Biochemist: The target is a bacterial PAS domain-containing protein.

Target sequence: MAQKDVEVILMRQLASYLAMPIFLVDPAGNLLFYNEPAEALLGRRYDETGEMPIEEWSAIFVPVDESGAPFPPEDLPLAVALQKRRAAHRALWIRGFDGEFRRVNTTAFPLEGQGGRHLGAIALFWEGPET

Starting binder: SYLKAMVRFFLGNLRNNIRRLRAEAAGDPEIAAALDRLEREVSRYLENGDLTKEAALYSAKEYGFLIGEYARRRAQ

A model of the two together, with the target as the first chain:
């Protein structure tokens, strides 16, 4: 019987109820879930992709800076959250379903279960100025 | 309800991350004070059982703003 982390199940379910784009990964960086608002932002439907290893989703979802240059992978907020086990924030430009890049504020932080068990990380996105 | 359990887990994790950033930001009194205020708000939600998706969204956005502000200040 595979052990299920109830905390991850709860977070996936909460993400389904939120209007904010959310991206959830496991400790290895494998994509576990992204919600409907994130589909619109990322230009991919979750029922088409399902879970994906980091090698696959990182080749599909390639955010860029304002000049159109891709970031080094280690500088992306989710990578910082997974590798450094600390929160990170950055403005990113992501291509949506309409082919247009949108500037999004991106915050990622590690998720922990009981006893500090590493569950992976969550990224949250929102459009518009921070102020 | 199930929504309250979901929000409790989210806010608990958020509070832990707020505390970590607070420790890191000890040298920036303005960010530290803002993180202390946010931590108190999140703690009240958890203690009072005000476990709504609105509380989760508000708290997450405020935290993201503070991380961004801290990062900008460190880059200066």
């Amino acid at each position: 019987m595979a052990q299920k982390d109830v905390e991850v199940i709860l977070m996936r379910q909460l993400a389904s109820y939120l209007a904010m784009p959310i991206f959830l990964v496991d400790p290895a960086g494998n994509l576990l879930f992204y919600n409907e608002p994130a589909e619109a932002l990322l230009g991919r439907r979750y029922d088409e992709t399902g879970e994906m290893p980091i090698e696959e989703w990182s080749a599909i979802f390639v955010p860029v800076d304002e000049s159109g240059a891709p970031f080094p992978p280690e500088d992306l907020p989710l990578a910082v959250a997974l590798q450094k086990r600390r929160a990170a924030h950055r403005a990113l430009w992501i291509r949506g379903f309409d082919g247009e890049f949108r500037r999004v504020n991106t915050t990622a932080f590690p998720l922990e279960g009981q006893g500090g068990r590493h569950l992976g990380a969550i990224a949250l996105f929102w459009e518009g100025p921070e102020t | 309800s199930y929504l309250k359990a979901m929000v409790r887990f989210f806010l608990g994790n958020l509070r832990n991350n707020i505390r970590r950033l607070r420790a890191e930001a000890a040298g920036d009194p303005e960010i530290a004070a803002a993180l202390d205020r946010l931590e108190r708000e999140v703690s009240r939600y958890l203690e009072n059982g005000d476990l709504t998706k609105e509380a989760a969204l508000y708290s997450a956005k405020e935290y993201g703003f503070l991380i961004g502000e801290y990062a900008r200040r460190r880059a200066q």

Structural biologist: All structures and binding outcomes here are computer predictions, not measurements.

Biochemist: What does L14W do in the binder's first helix?

Structural biologist: The calculation disfavors it. Leu14 rests against target Phe109. Tryptophan also reaches target Leu124, but binder Asn17 loses its hydrogen bond to the target's Pro110 backbone, so the bulky ring may disturb its neighbors.

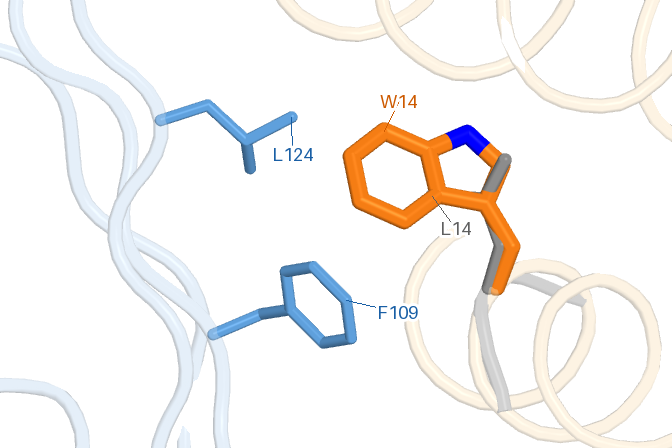
L14W beside target Phe109 and Leu124, with the old side chain gray, the new one orange and target residues blue. Each close-up shows one of several predicted models, with close polar atoms joined by dashes; the text counts only contacts that most of the models share.

Biochemist: And L14A?

Structural biologist: The result is about the same, so Leu14 stays. Alanine only grazes target Phe109, while binder Lys53 and Ala60 pick up target Leu18 and Leu124, respectively, perhaps compensating.

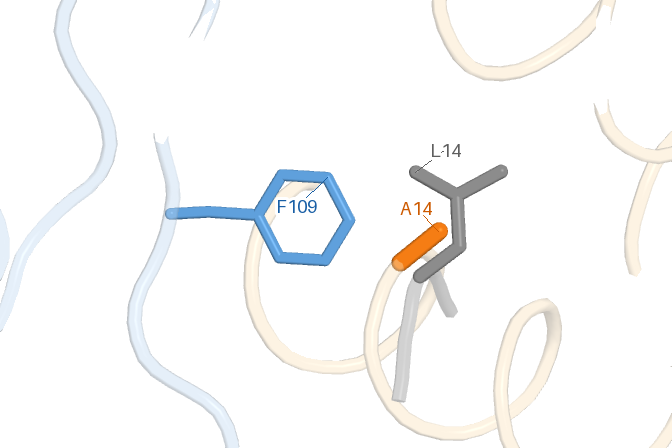
L14A beside target Phe109.

Biochemist: How about N17R+I67Y, spanning the first and third helices?

Structural biologist: That design is disfavored. Arg17 trades the hydrogen bond to target Pro110 for a salt bridge with target Glu112. Tyr67 keeps isoleucine's contacts with target Ala87, Ala88 and His89, adding a hydrogen bond to the Ala87 backbone. These contacts don't explain the decline, and neither swap can be singled out.

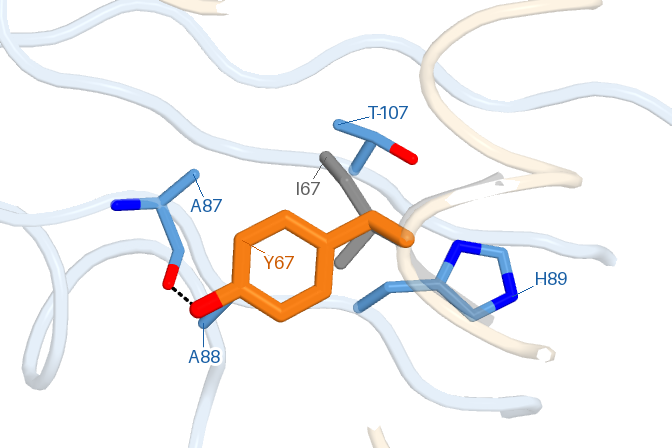
I67Y with target Ala87, Ala88, His89 and Thr107.

Biochemist: What about F65Y, in the third helix?

Structural biologist: It is strongly favored by the calculation and becomes the parent sequence, the base for further swaps. Phe65 hardly reaches target Trp126, whereas tyrosine lies against it and forms a hydrogen bond. The added hydroxyl probably anchors the ring. Binder Lys53 also gains contact with target Leu18.

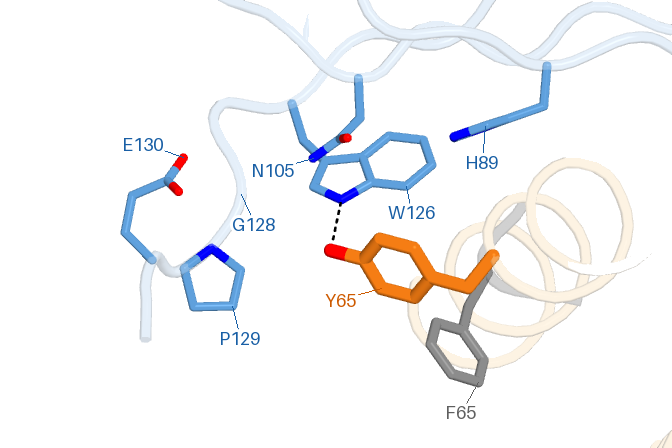
F65Y with target Asn105, Trp126 and Gly128.

Biochemist: And G68I, a turn farther along?

Structural biologist: It is strongly disfavored. Gly68 only brushes target His89, while isoleucine presses against target His89, Asn105 and Trp126. Meanwhile, binder Lys53 loses target Leu18, Lys61 loses Trp126, and the Gly64 backbone loses its hydrogen bond to His89. The added bulk seems to wedge the helix away.

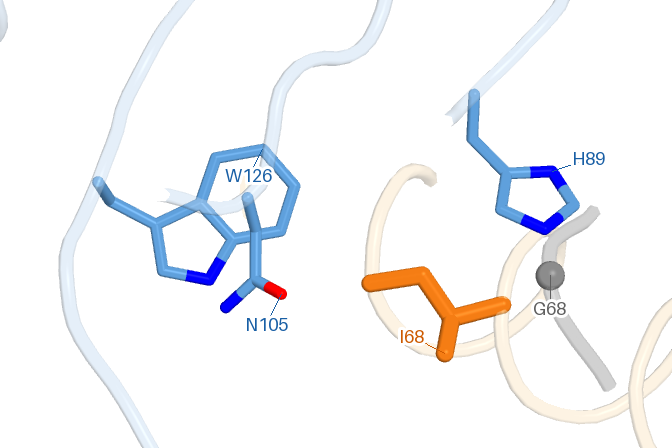
G68I with target His89, Asn105 and Trp126.

Biochemist: What happens with K61Y+I67K, both in the third helix?

Structural biologist: The calculation heavily disfavors the pair. In the parent sequence, Lys61 lies against target Met20 and Trp126, and Ile67 covers target Ala87 through His89. The variant cannot be placed reliably, so its contacts are unknown and either swap could be responsible.

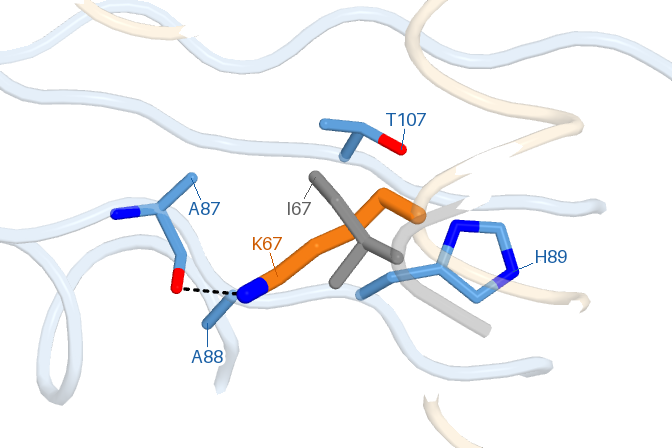
I67K with target Ala87, Ala88 and His89.

Biochemist: And M6A+R72S?

Structural biologist: This design is favored, and both swaps carry forward. In the first helix, Met6 touches target Leu10, Gln13, Leu14 and Tyr17. Alanine keeps just the leucines, and neighboring binder Ala5 now meets Leu10. Position 72, in the third helix, makes no lasting target contact either way. A smaller residue 6 may let the helix settle closer, but neither swap is tested alone.

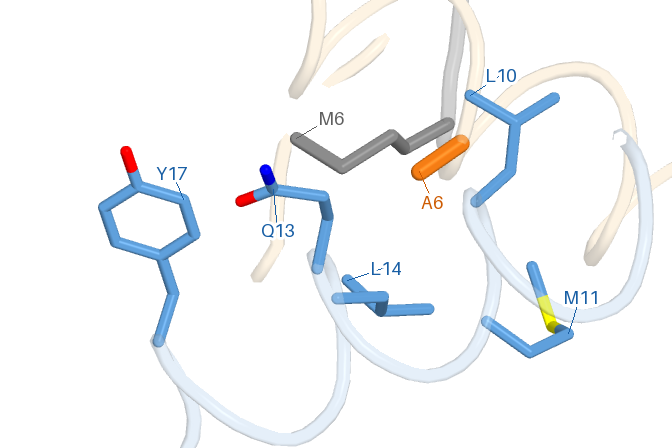
M6A with target Leu10, Gln13, Leu14 and Tyr17.

Biochemist: What does A5S do next door?

Structural biologist: The calculation has no real preference, so Ala5 remains. Both side chains touch target Leu10, and the hydroxyl appears to add little.

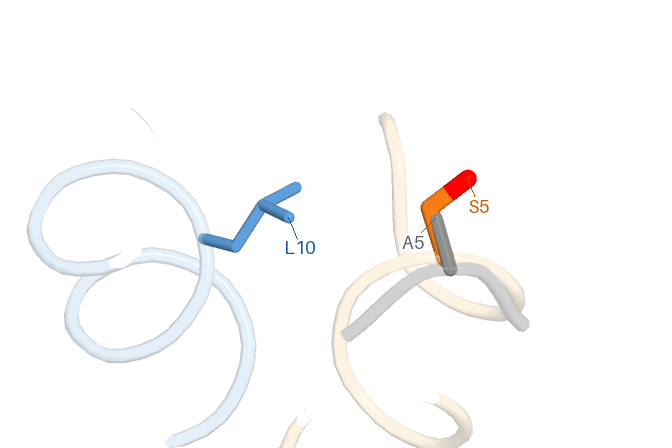
A5S beside target Leu10.

Biochemist: How does F9G+L57Y fare?

Structural biologist: It is strongly disfavored. Phe9, in the first helix, contacts target Glu7, Met11 and Glu112, while glycine scarcely reaches Met11. In the third helix, Leu57 contacts target Leu18 and Met20, while tyrosine keeps only Met20. Lost nonpolar packing at either site could matter, as could glycine's tendency to loosen helices.

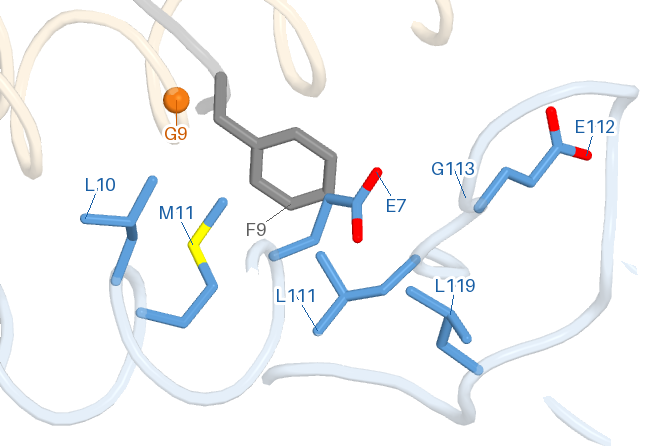
F9G with target Glu7, Met11 and Glu112.

Biochemist: What about reversing a charge with K61E?

Structural biologist: The calculation disfavors that by a wide margin. Glutamate keeps lysine's contact with target Met20 but loses target Trp126. Binder Tyr65 also loses its packing and hydrogen bond with Trp126. Despite new contacts elsewhere, the shorter, acidic side chain apparently unsettles this patch.

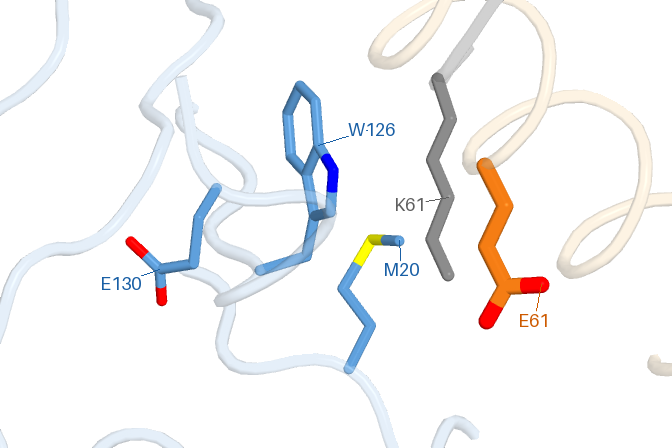
K61E with target Met20, Trp126 and Glu130.

Biochemist: And the uncharged K61N?

Structural biologist: It is disfavored too, less severely. Asparagine loses target Trp126 and only skims Met20. Other contacts form, but binder Lys53 and Leu57 leave target Leu18, and binder Glu24 loses its salt bridge to target Arg86. Position 61 may need length, positive charge or both.

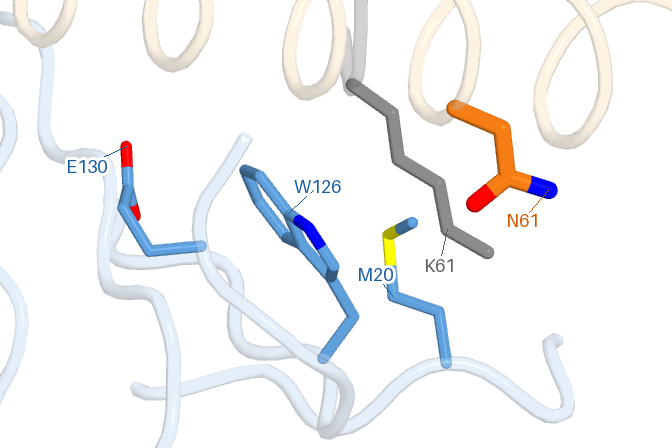
K61N with target Met20, Trp126 and Glu130.

Biochemist: What does Y65F do in this parent sequence?

Structural biologist: The calculation disfavors it. Phenylalanine contacts target Asn105, Trp126 and Glu130, but cannot make tyrosine's hydrogen bonds to Trp126 and the target's Gly128 backbone. Binder Glu24 again loses its salt bridge. Ring packing alone seems a poor substitute for the hydroxyl.

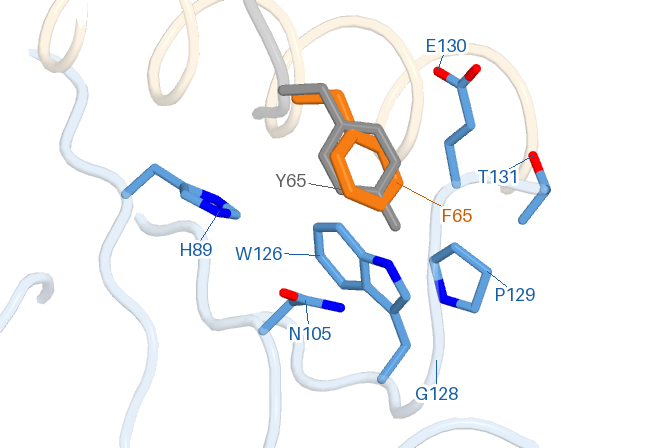
Y65F with target Asn105, Trp126, Gly128 and Glu130.

Biochemist: And I67G?

Structural biologist: That design is strongly disfavored, with no dependable placement on the target. Glycine removes the side chain that covers target Ala87, Ala88 and His89, which plausibly costs both packing and helix stability.

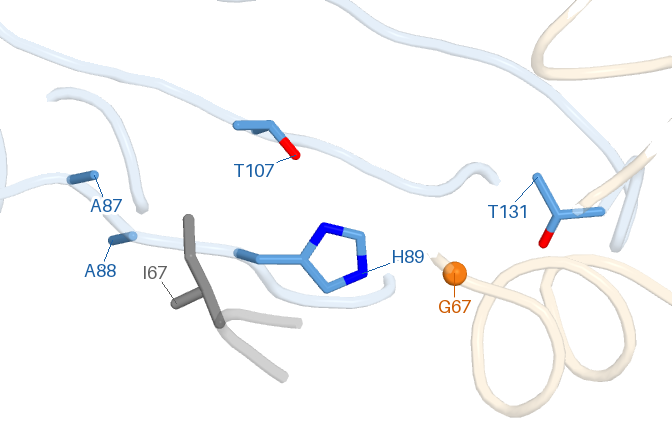
I67G overlaid on the parent's pose, with target Ala87, Ala88 and His89.

Biochemist: How about G68L?

Structural biologist: It is disfavored by the calculation. Leucine leans on target His89, which glycine hardly touches, so the contacts alone don't explain it. Taken with the isoleucine result, it suggests there is little room here.

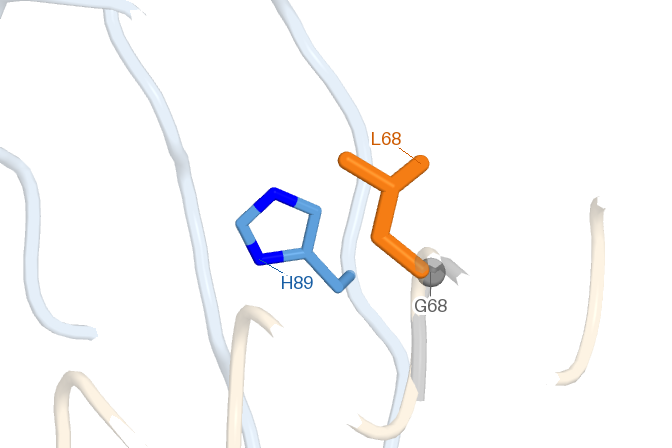
G68L beside target His89.

Biochemist: What comes of F10V+G64L?

Structural biologist: The pair is heavily disfavored, and its arrangement on the target is uncertain. In the parent's first helix, Phe10 nestles among target Met11, Leu14, Phe109 and Ile122. In the third, the Gly64 backbone hydrogen-bonds to target His89. Valine might underfill the hydrophobic pocket, or leucine might obstruct a close approach, but their effects can't be separated.

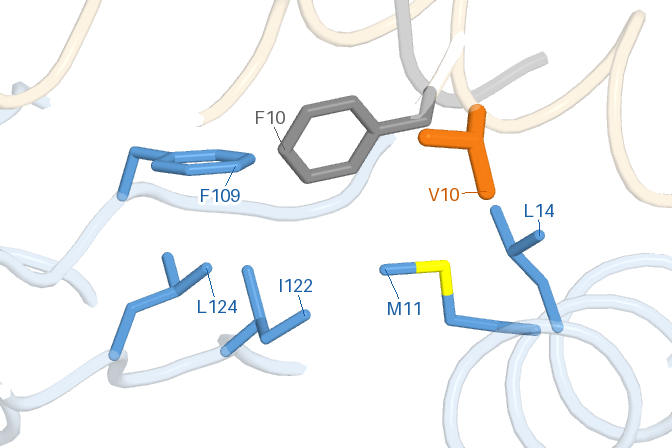
F10V with target Met11, Leu14, Phe109 and Ile122.

Biochemist: And K61R?

Structural biologist: It comes out roughly level, so Lys61 stays. Arginine touches target Met20 and Trp126 just as lysine does, consistent with a preference for a long, positively charged side chain.

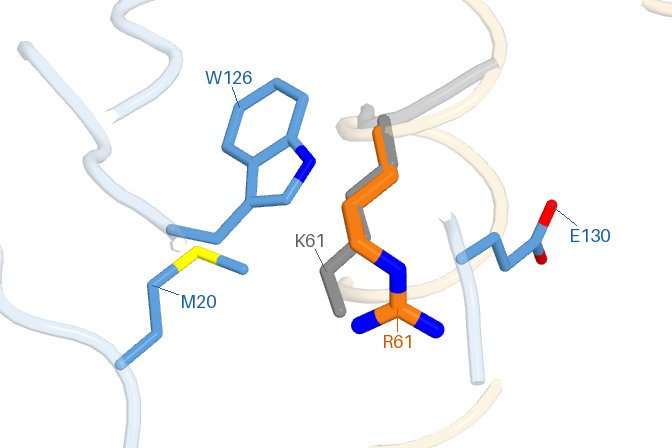
K61R with target Met20, Trp126 and Glu130.

Biochemist: What about Y65V?

Structural biologist: The calculation disfavors it. Valine makes no persistent target contact, giving up tyrosine's packing against target Trp126 and its hydrogen bonds to Trp126 and Gly128. It has no hydroxyl and is probably too short to reach.

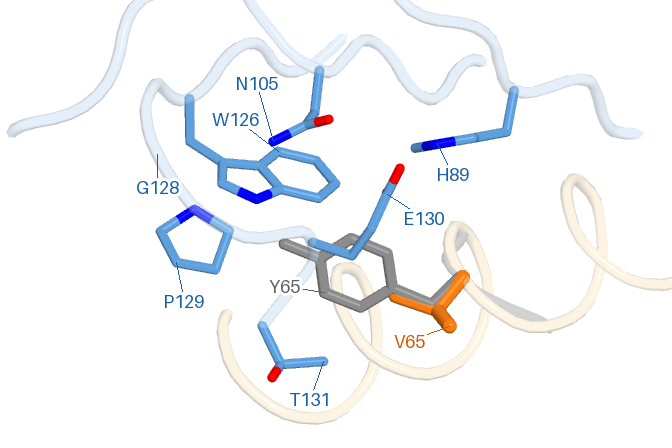
Y65V with target Asn105, Trp126 and Gly128.

Biochemist: And Y63F, also in the third helix?

Structural biologist: This swap is favored and is kept. Either ring rests on target Ala87, but binder Asn17 now touches target Pro110 and hydrogen-bonds to its backbone. Dropping a hydroxyl that has no hydrogen-bond partner on the target may let the helices seat better, though the link is indirect.

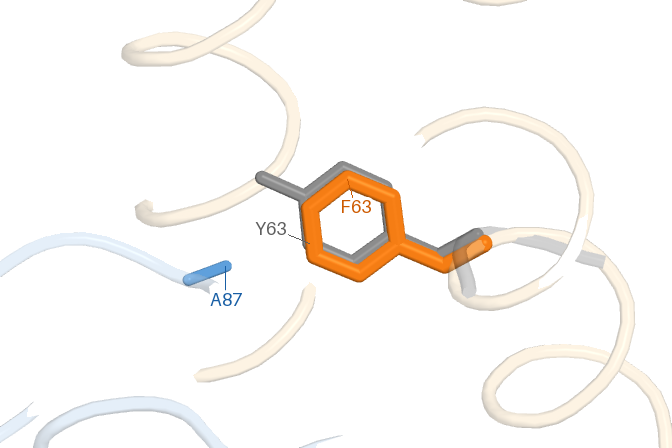
Y63F beside target Ala87.

Biochemist: Which design is best overall?

Structural biologist: The one carrying M6A+Y63F+F65Y+R72S. The calculation strongly favors it over the start, and its interface is predicted with confidence.

Its sequence: SYLKAAVRFFLGNLRNNIRRLRAEAAGDPEIAAALDRLEREVSRYLENGDLTKEAALYSAKEFGYLIGEYASRRAQ

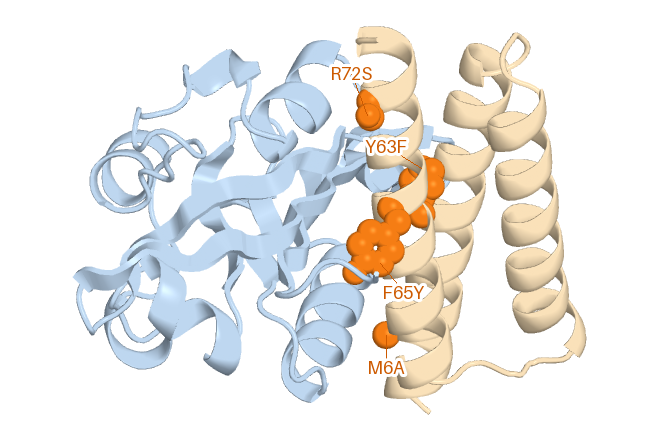
The final complex, with the target pale blue, the binder pale orange and side chains that differ from the start as orange spheres.

Biochemist: So what does this target want from a binder?

Structural biologist: The predictions favor two helices presenting mostly nonpolar surfaces, supported by hydrogen bonds. On the first, binder Phe9 and Phe10 cover the hydrophobic patch around target Met11, although each is replaced only alongside another swap. Small residues suit positions 5 and 6, and position 14 accepts leucine or alanine. Binder Asn13 and Asn17 hydrogen-bond to the target backbone, while Arg20 and Glu24 pair with target Glu112 and Arg86.

On the third helix, the predictions favor lysine or arginine at 61 and tyrosine at 65, both against target Trp126, with phenylalanine at 63 and isoleucine at 67 against target Ala87. Binder Leu57 covers target Leu18 and Met20, and glycines at 64 and 68 appear to allow a close approach to target His89. The predictions argue against tryptophan at 14, short polar or acidic residues at 61, losing the hydroxyl at 65, glycine at 67 and bulk at 68.